The target is the putative HTH-type transcriptional regulator YybR.

Target sequence: MTGNNTKKTLSCPVETTLKIIGGRWKVLIVHFLFKGTQRFGELTRELNGVSAKVLSTQLRELEADGIIHREEFDETPPKVEYSLTPLGRSLEQVLSSMDAWGRTVEGRQPNDNPSSSIAPLPNHNGDLDHLS

Starting minibinder: MSEAELEEAEEELERSFRRAMREVVRDARRAVEEIRRRGDEGEARRLKRFLRELMTYFYELYLEERERRRRS

Predicted starting complex, target first:
């Protein structure tokens, strides 16, 4: 048994780590909302490991950015639903392209990937600088 | 797995991810340009910020998969 804390010896700035973790939850939330309108409990169940407090925070940030819509219905007990706005739906192709790669990796042995391209990947911050 | 086989697998993973990221960037640019064409600069700015978060997450998925393969 060699090293029980291999990942924990690699230090990252706390701020960067928090941004990555937050982005993960938001990506997953948007992904599930493409399947249809969801309630808070449904999202909690789908996002294994997320706390109610963290999920609530992520949903509020997505709402503030105009990506999702929160609707509260006057019922007993009250019903709250979340759905994608038109701005959020504009993400469909982006997420589909990401998901296609994820399915390829999950469904294949590492030695069975035949396609090729060249050159090392650029810094991902550099890729974002090309959005204009 | 031999060292040569590991290197080949990493190169193939990198190539497939690079191709996927090019598609993601193209899709992101198209989405942002569509919003800007409507003259809504505030929405375009918000979308661009969110896309940066998505791309950061996508790159981390690649790094996690690369590390997973090195350990197996």
């Amino acid at each position: 048994m060699t090293g029980n804390n291999t990942k924990k010896t690699l230090s990252c700035p706390v701020e960067t780590t928090l941004k990555i973790i937050g982005g993960r939850w938001k990506v997953l939330i948007v992904h599930f909302l493409f399947k249809g309108t969801q309630r808070f409990g449904e999202l909690t169940r789908e996002l294994n490991g997320v706390s109610a407090k963290v999920l609530s925070t992520q949903l509020r940030e997505l709402e503030a950015d105009g990506i999702i819509h929160r609707e509260e219905f006057d019922e007993t007990p009250p019903k709250v639903e979340y759905s994608l706005t038109p701005l959020g739906r504009s993400l469909e192709q982006v997420l589909s392209s990401m998901d296609a790669w994820g399915r390829t990796v999950e469904g294949r042995q590492p030695n069975d990937n035949p396609s090729s391209s060249i050159a090392p990947l650029p810094n991902h911050n550099g890729d974002l600088d090309h959005l204009s | 797995m031999s060292e040569a086989e590991l290197e080949e697998a990493e190169e193939e993973l990198e190539r497939s991810f690079r191709r996927a990221m090019r598609e993601v960037v193209r899709d992101a640019r198209r989405a942002v340009e569509e919003i800007r064409r409507r003259g809504d600069e505030g929405e375009a700015r918000r979308l661009k910020r969110f896309l940066r978060e998505l791309m950061t997450y996508f790159y981390e998925l690649y790094l996690e998969e690369r590390e997973r393969r090195r350990r197996s």

Every structure and binding effect described here is computed, not measured.

Problem: How does the M21T/R49H variant bind compared with the starting design, our first reference?

Solution: It is predicted to bind about as well, so neither edit is kept. Binder position 21 has no steady contact either way. On helix 2, H49 gives up arginine's salt bridge to target D65, which suggests that the bridge is dispensable here.

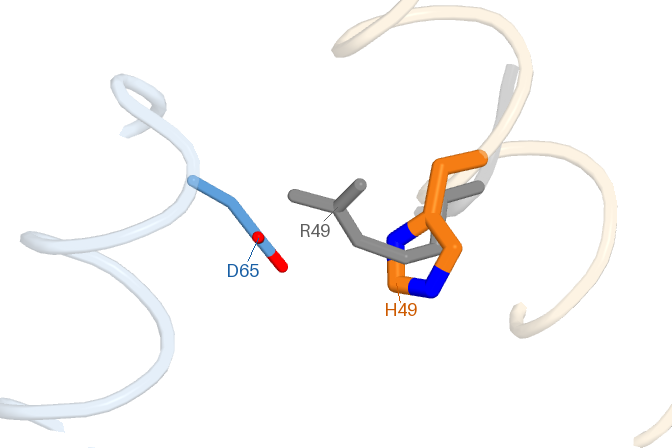
R49H beside target D65, with the old side chain gray, the new one orange and the target blue. Here and below, any dashes link polar atoms that lie close in one sampled model; only those that persist from model to model count as bonds in the text.

Problem: True or false: E23Q/E60L weakens binding.

Solution: False; predicted binding strengthens, and this becomes the reference. Binder position 23 still grazes target S97, and position 60 still rests against target I20. Leucine may suit that nonpolar neighbor better than glutamate, but neither edit is tested alone.

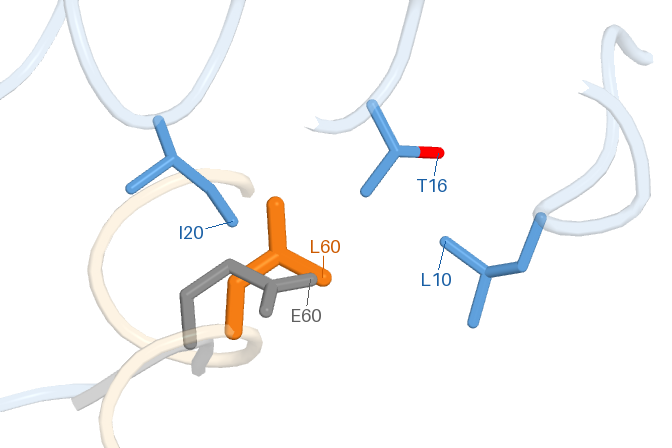
E60L with target L10, T16 and I20.

Problem: How does E43A alter the interaction with the target?

Solution: The modelled interaction is essentially unaltered, and the reference stays. Glutamate and alanine both just brush target L87 from helix 2, so there seems little to lose.

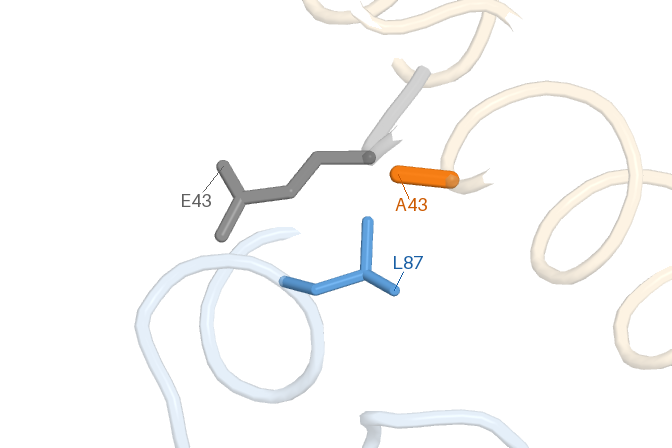
E43A beside target L87.

Problem: What is the impact of V24S/A31S on binding strength?

Solution: Predicted strength falls sharply, and both edits are dropped. On helix 1, V24 nestles against target S97 and M98, whereas S24 hydrogen-bonds to the target's V94 backbone. Position 31 still skims target S90. Binder F17 and Q23 gain contacts, but D27 loses its hydrogen bond to target S97, and F58 leaves target W101. Small polar side chains probably suit this largely nonpolar face poorly.

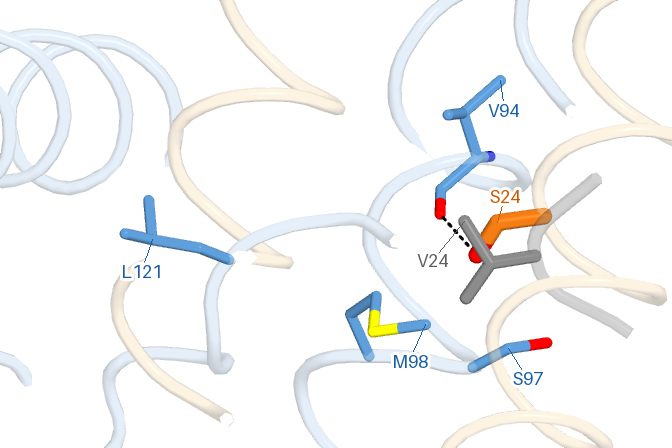
V24S with target V94, S97 and M98.

Problem: How does the K48I variant bind compared with the reference?

Solution: It is expected to bind much the same and is not kept. The helix 2 lysine only grazes target L128, and isoleucine finds no lasting partner, consistent with a peripheral position.

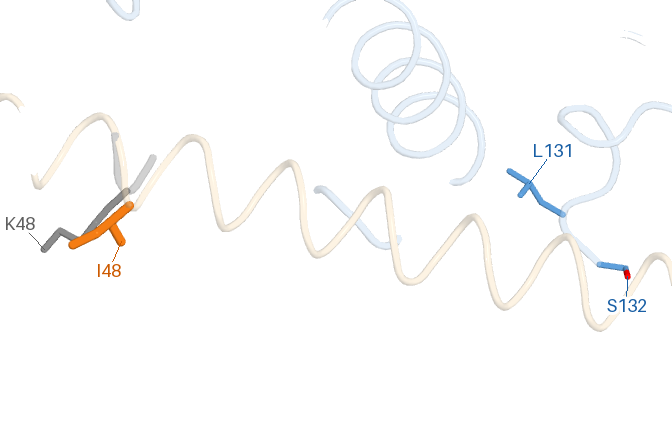
K48I with target L131 and S132.

Problem: True or false: E43A/E53I/L54V makes a weaker binder.

Solution: False; it is predicted to be stronger, and all three helix 2 edits carry forward. Binder E53 forms a salt bridge with target K26 but lies near the like-charged target D65. I53 instead sits against target G23, perhaps relieving repulsion. Binder V54 keeps target M98 and adds V27, while A43 settles onto target L87. Binder R46 also gains a hydrogen bond to the target's D65 backbone. E43A alone is neutral, but this step cannot apportion the credit.

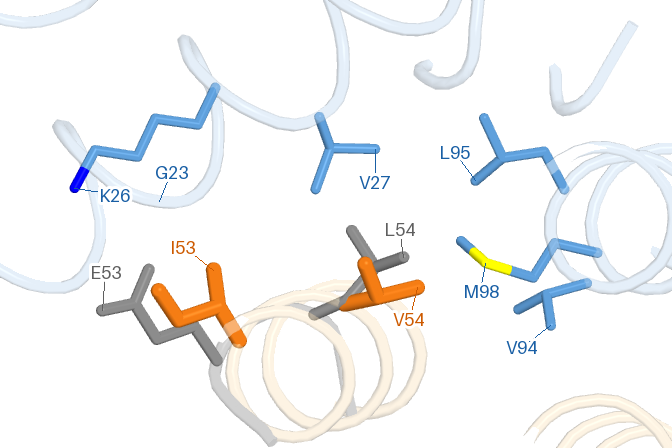
E53I/L54V with target G23, K26, V27 and M98.

Problem: How does F17Y/R49L/R68M alter the interaction?

Solution: The computed interaction is diminished, so the reference stands. Binder Y17 still meets target W101, but replacing the arginines removes a salt bridge to target D65 and a hydrogen bond to target Q109. Binder V24 and V54 also lose packing as the pose shifts. Since the first step tolerates losing that bridge, it may not be the cause.

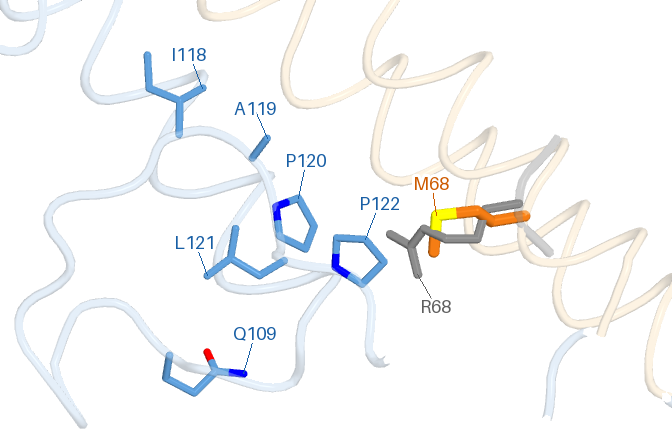
R68M with target Q109, I118 and P120.

Problem: What does A28Y/F50S do to binding strength?

Solution: Predicted strength drops steeply, and the pair is discarded. In the reference, binder A28 grazes target V94, while F50 lies among target K26, V30, L62, I67 and L91. The variant cannot be placed reliably, so its contacts are unknown. Serine may leave that pocket empty, and tyrosine may crowd the interface.

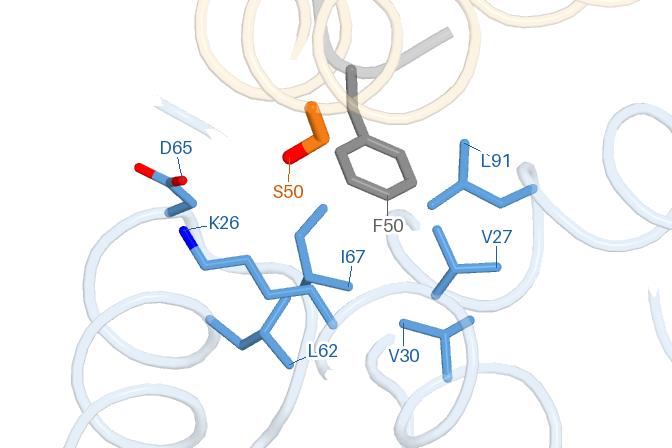
F50S with target K26, V30, L62, I67 and L91.

Problem: How does the F58W variant compare with the reference?

Solution: It is predicted to bind more weakly and is set aside. Either ring reaches target M98 and W101 from helix 2, but the larger one appears to displace its neighbors. Despite some new contacts nearby, binder I53 loses target G23, and binder Y57 loses target V27 and M98.

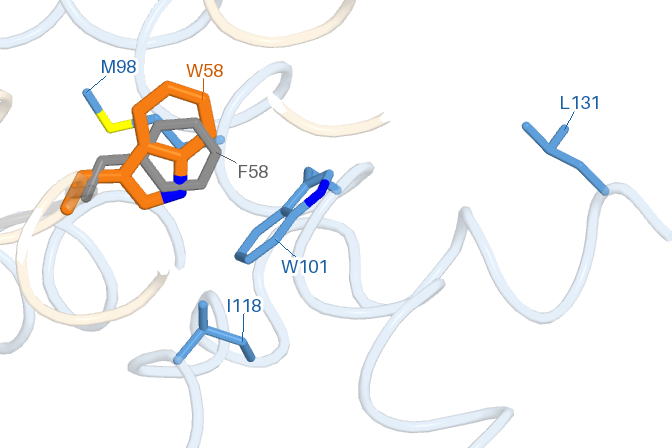
F58W with target M98 and W101.

Problem: True or false: A28V weakens binding.

Solution: True, according to the prediction, so alanine stays. Valine presses more fully against target V94, but the pose shifts, separating binder A43 from target L87 and binder Y57 from target M98. Extra bulk on helix 1 may keep helix 2 from seating well.

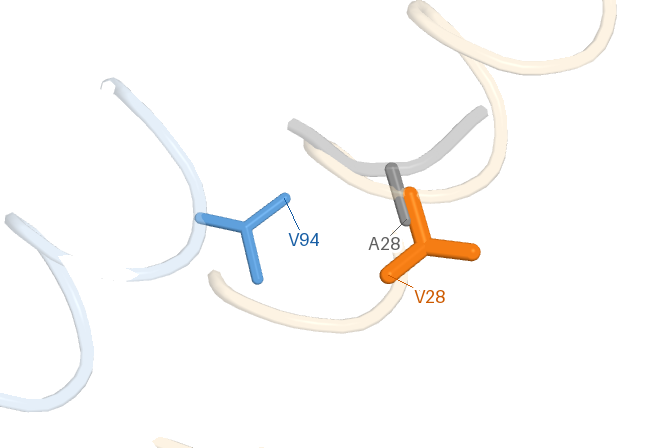
A28V beside target V94.

Problem: How does F50M alter the interaction?

Solution: The modelled interaction is enhanced, giving a new reference. Binder M50 retains target K26, L62, I67 and L91 and trades V30 for V27, while binder V54 gains target L95. A flexible nonpolar chain probably fits this pocket better than a rigid ring.

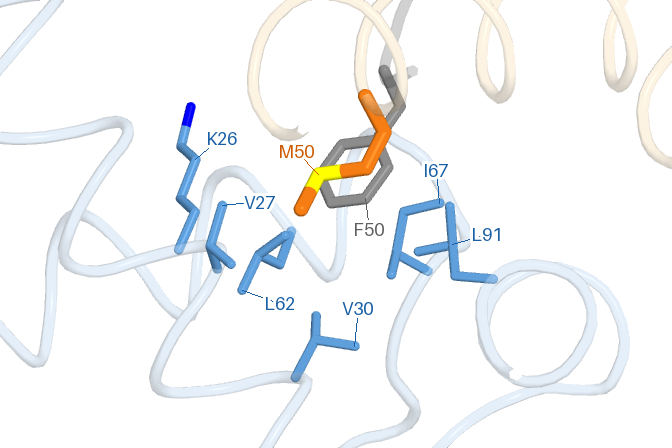
F50M with target K26, V27, V30, L62, I67 and L91.

Problem: What is the impact of A28F/T56M/R68Y on binding strength?

Solution: Computed strength decreases, and none is kept. Binder F28 only skims target V94, M56 brushes target I20, and Y68 loses arginine's faint touch on target Q109. These small contact changes do not explain the decline, though bulk at position 28 is again a suspect.

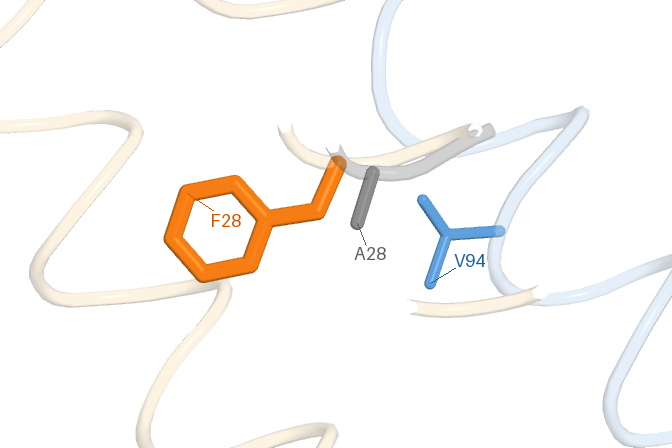
A28F beside target V94.

Problem: How does the A28M/L61F/E65W variant bind relative to the reference?

Solution: It is expected to bind more weakly and is dropped. Yet each edit adds contact: M28 with target V94, F61 with target W101, G102 and P120, and W65 with target E106 as well as V105. More contact need not mean a better fit, and the cause remains unclear.

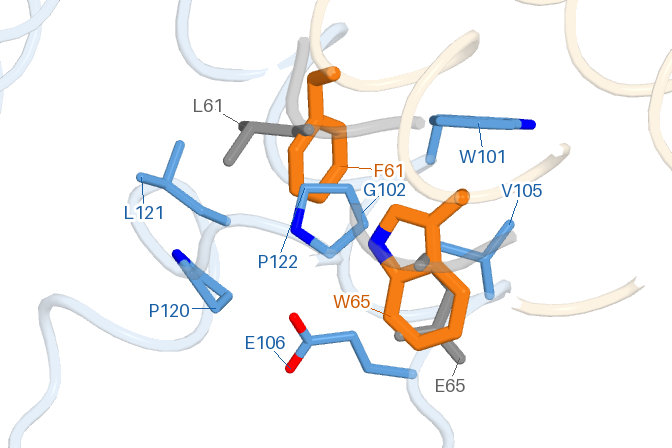
L61F/E65W with target W101, G102, V105, E106 and P120.

Problem: True or false: Y57F/E64Y makes a weaker binder.

Solution: True; predicted binding is far weaker, and the reference holds. Binder Y57 lies against target R24, V27 and M98, whereas F57 keeps only M98. Position 64 has no stable contact either way, which points toward the missing hydroxyl at 57 without proving it responsible.

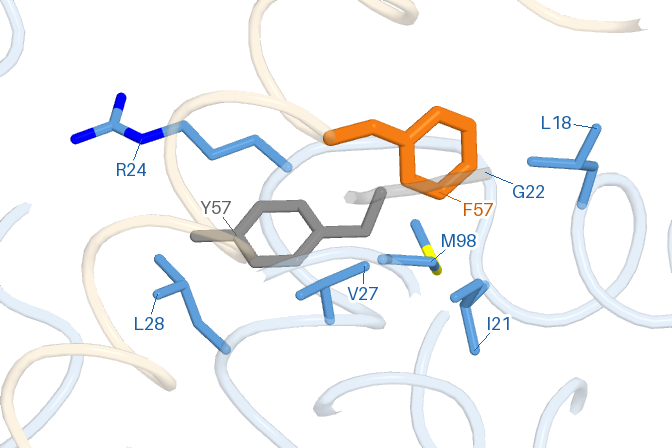
Y57F with target R24, V27 and M98.

Problem: How does A28L/Y57F alter the interaction?

Solution: The predicted interaction is greatly diminished, so both edits are rejected. Binder L28 leans on target V94, and this time F57 retains target R24, V27 and M98, so lost contacts offer no explanation. Crowding at 28 and the absent hydroxyl could both contribute.

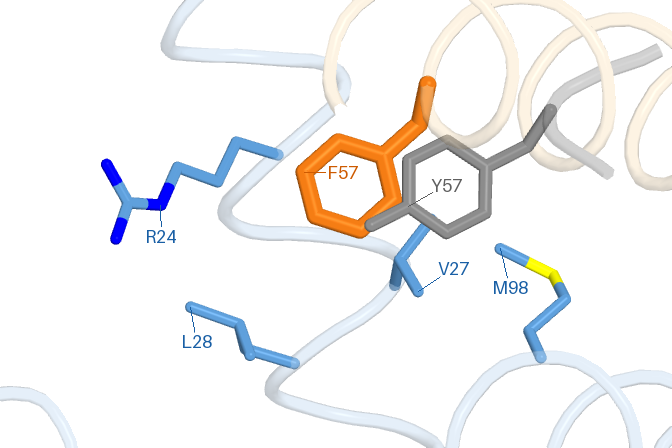
Y57F with target R24, V27, L28 and M98.

Problem: What does L47S/R69Y do to binding strength?

Solution: Modelled strength decreases greatly, and neither edit survives. Binder L47 covers target L87 and L91, while serine scarcely reaches L87. R69Y removes a like charge near target R108 and adds contact with target P110, but binder Y57 loses target R24. The lost leucine packing is the likeliest cost.

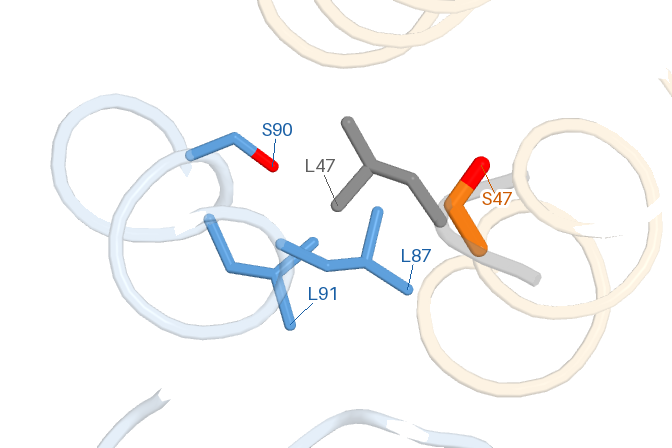
L47S with target L87, S90 and L91.

Problem: How does the M55F/Y59E/L60E variant compare with the reference?

Solution: It is predicted to bind about equally, so the reference stays. Binder position 55 loses a faint touch on target L128, position 59 has no steady contact, and E60 meets target I20 as leucine does. This casts doubt on leucine's share in the earlier E23Q/E60L gain.

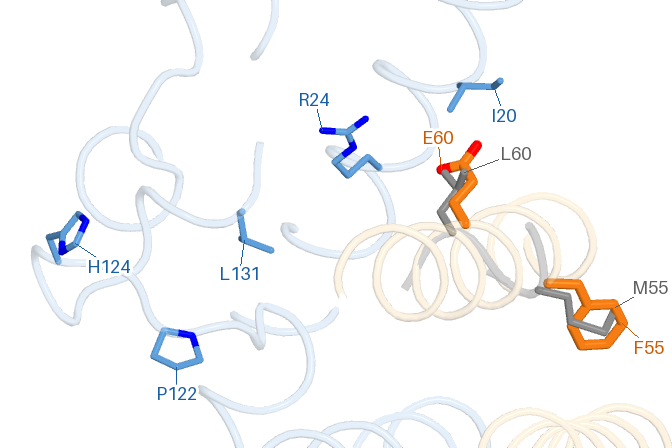
M55F/L60E with target I20, R24 and L131.

The best design carries E23Q/E43A/F50M/E53I/L54V/E60L and is predicted to bind far better than the start.

Final sequence: MSEAELEEAEEELERSFRRAMRQVVRDARRAVEEIRRRGDEGAARRLKRMLRIVMTYFYLLYLEERERRRRS

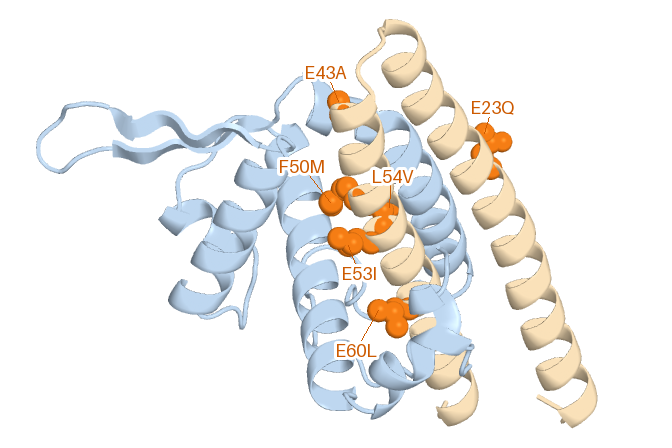
The final complex, with the target pale blue, the binder pale orange and the changed side chains as orange spheres.

The predictions favor a closely fitted nonpolar face on binder helix 2. Leucines at 47 and 51 cover target L87, L91 and V94, and methionine at 50 fills the pocket around target L62 and I67. I53 and V54, adopted together, meet target G23, L95 and M98. Tyrosine seems preferable to phenylalanine at 57, and phenylalanine beats tryptophan at 58.

On helix 1, the favored design keeps S16, F17 and A20 against target W101, valine at 24 and a hydrogen-bonding D27 beside target S97, and a small alanine at 28 facing target V94. Elsewhere, binder R46 and R49 engage target D65, although the salt bridge may be optional. The predictions argue against enlarging 28 or 58 and, on the evidence of combined edits, against serine at 24, 47 or 50 and removal of the hydroxyl at 57.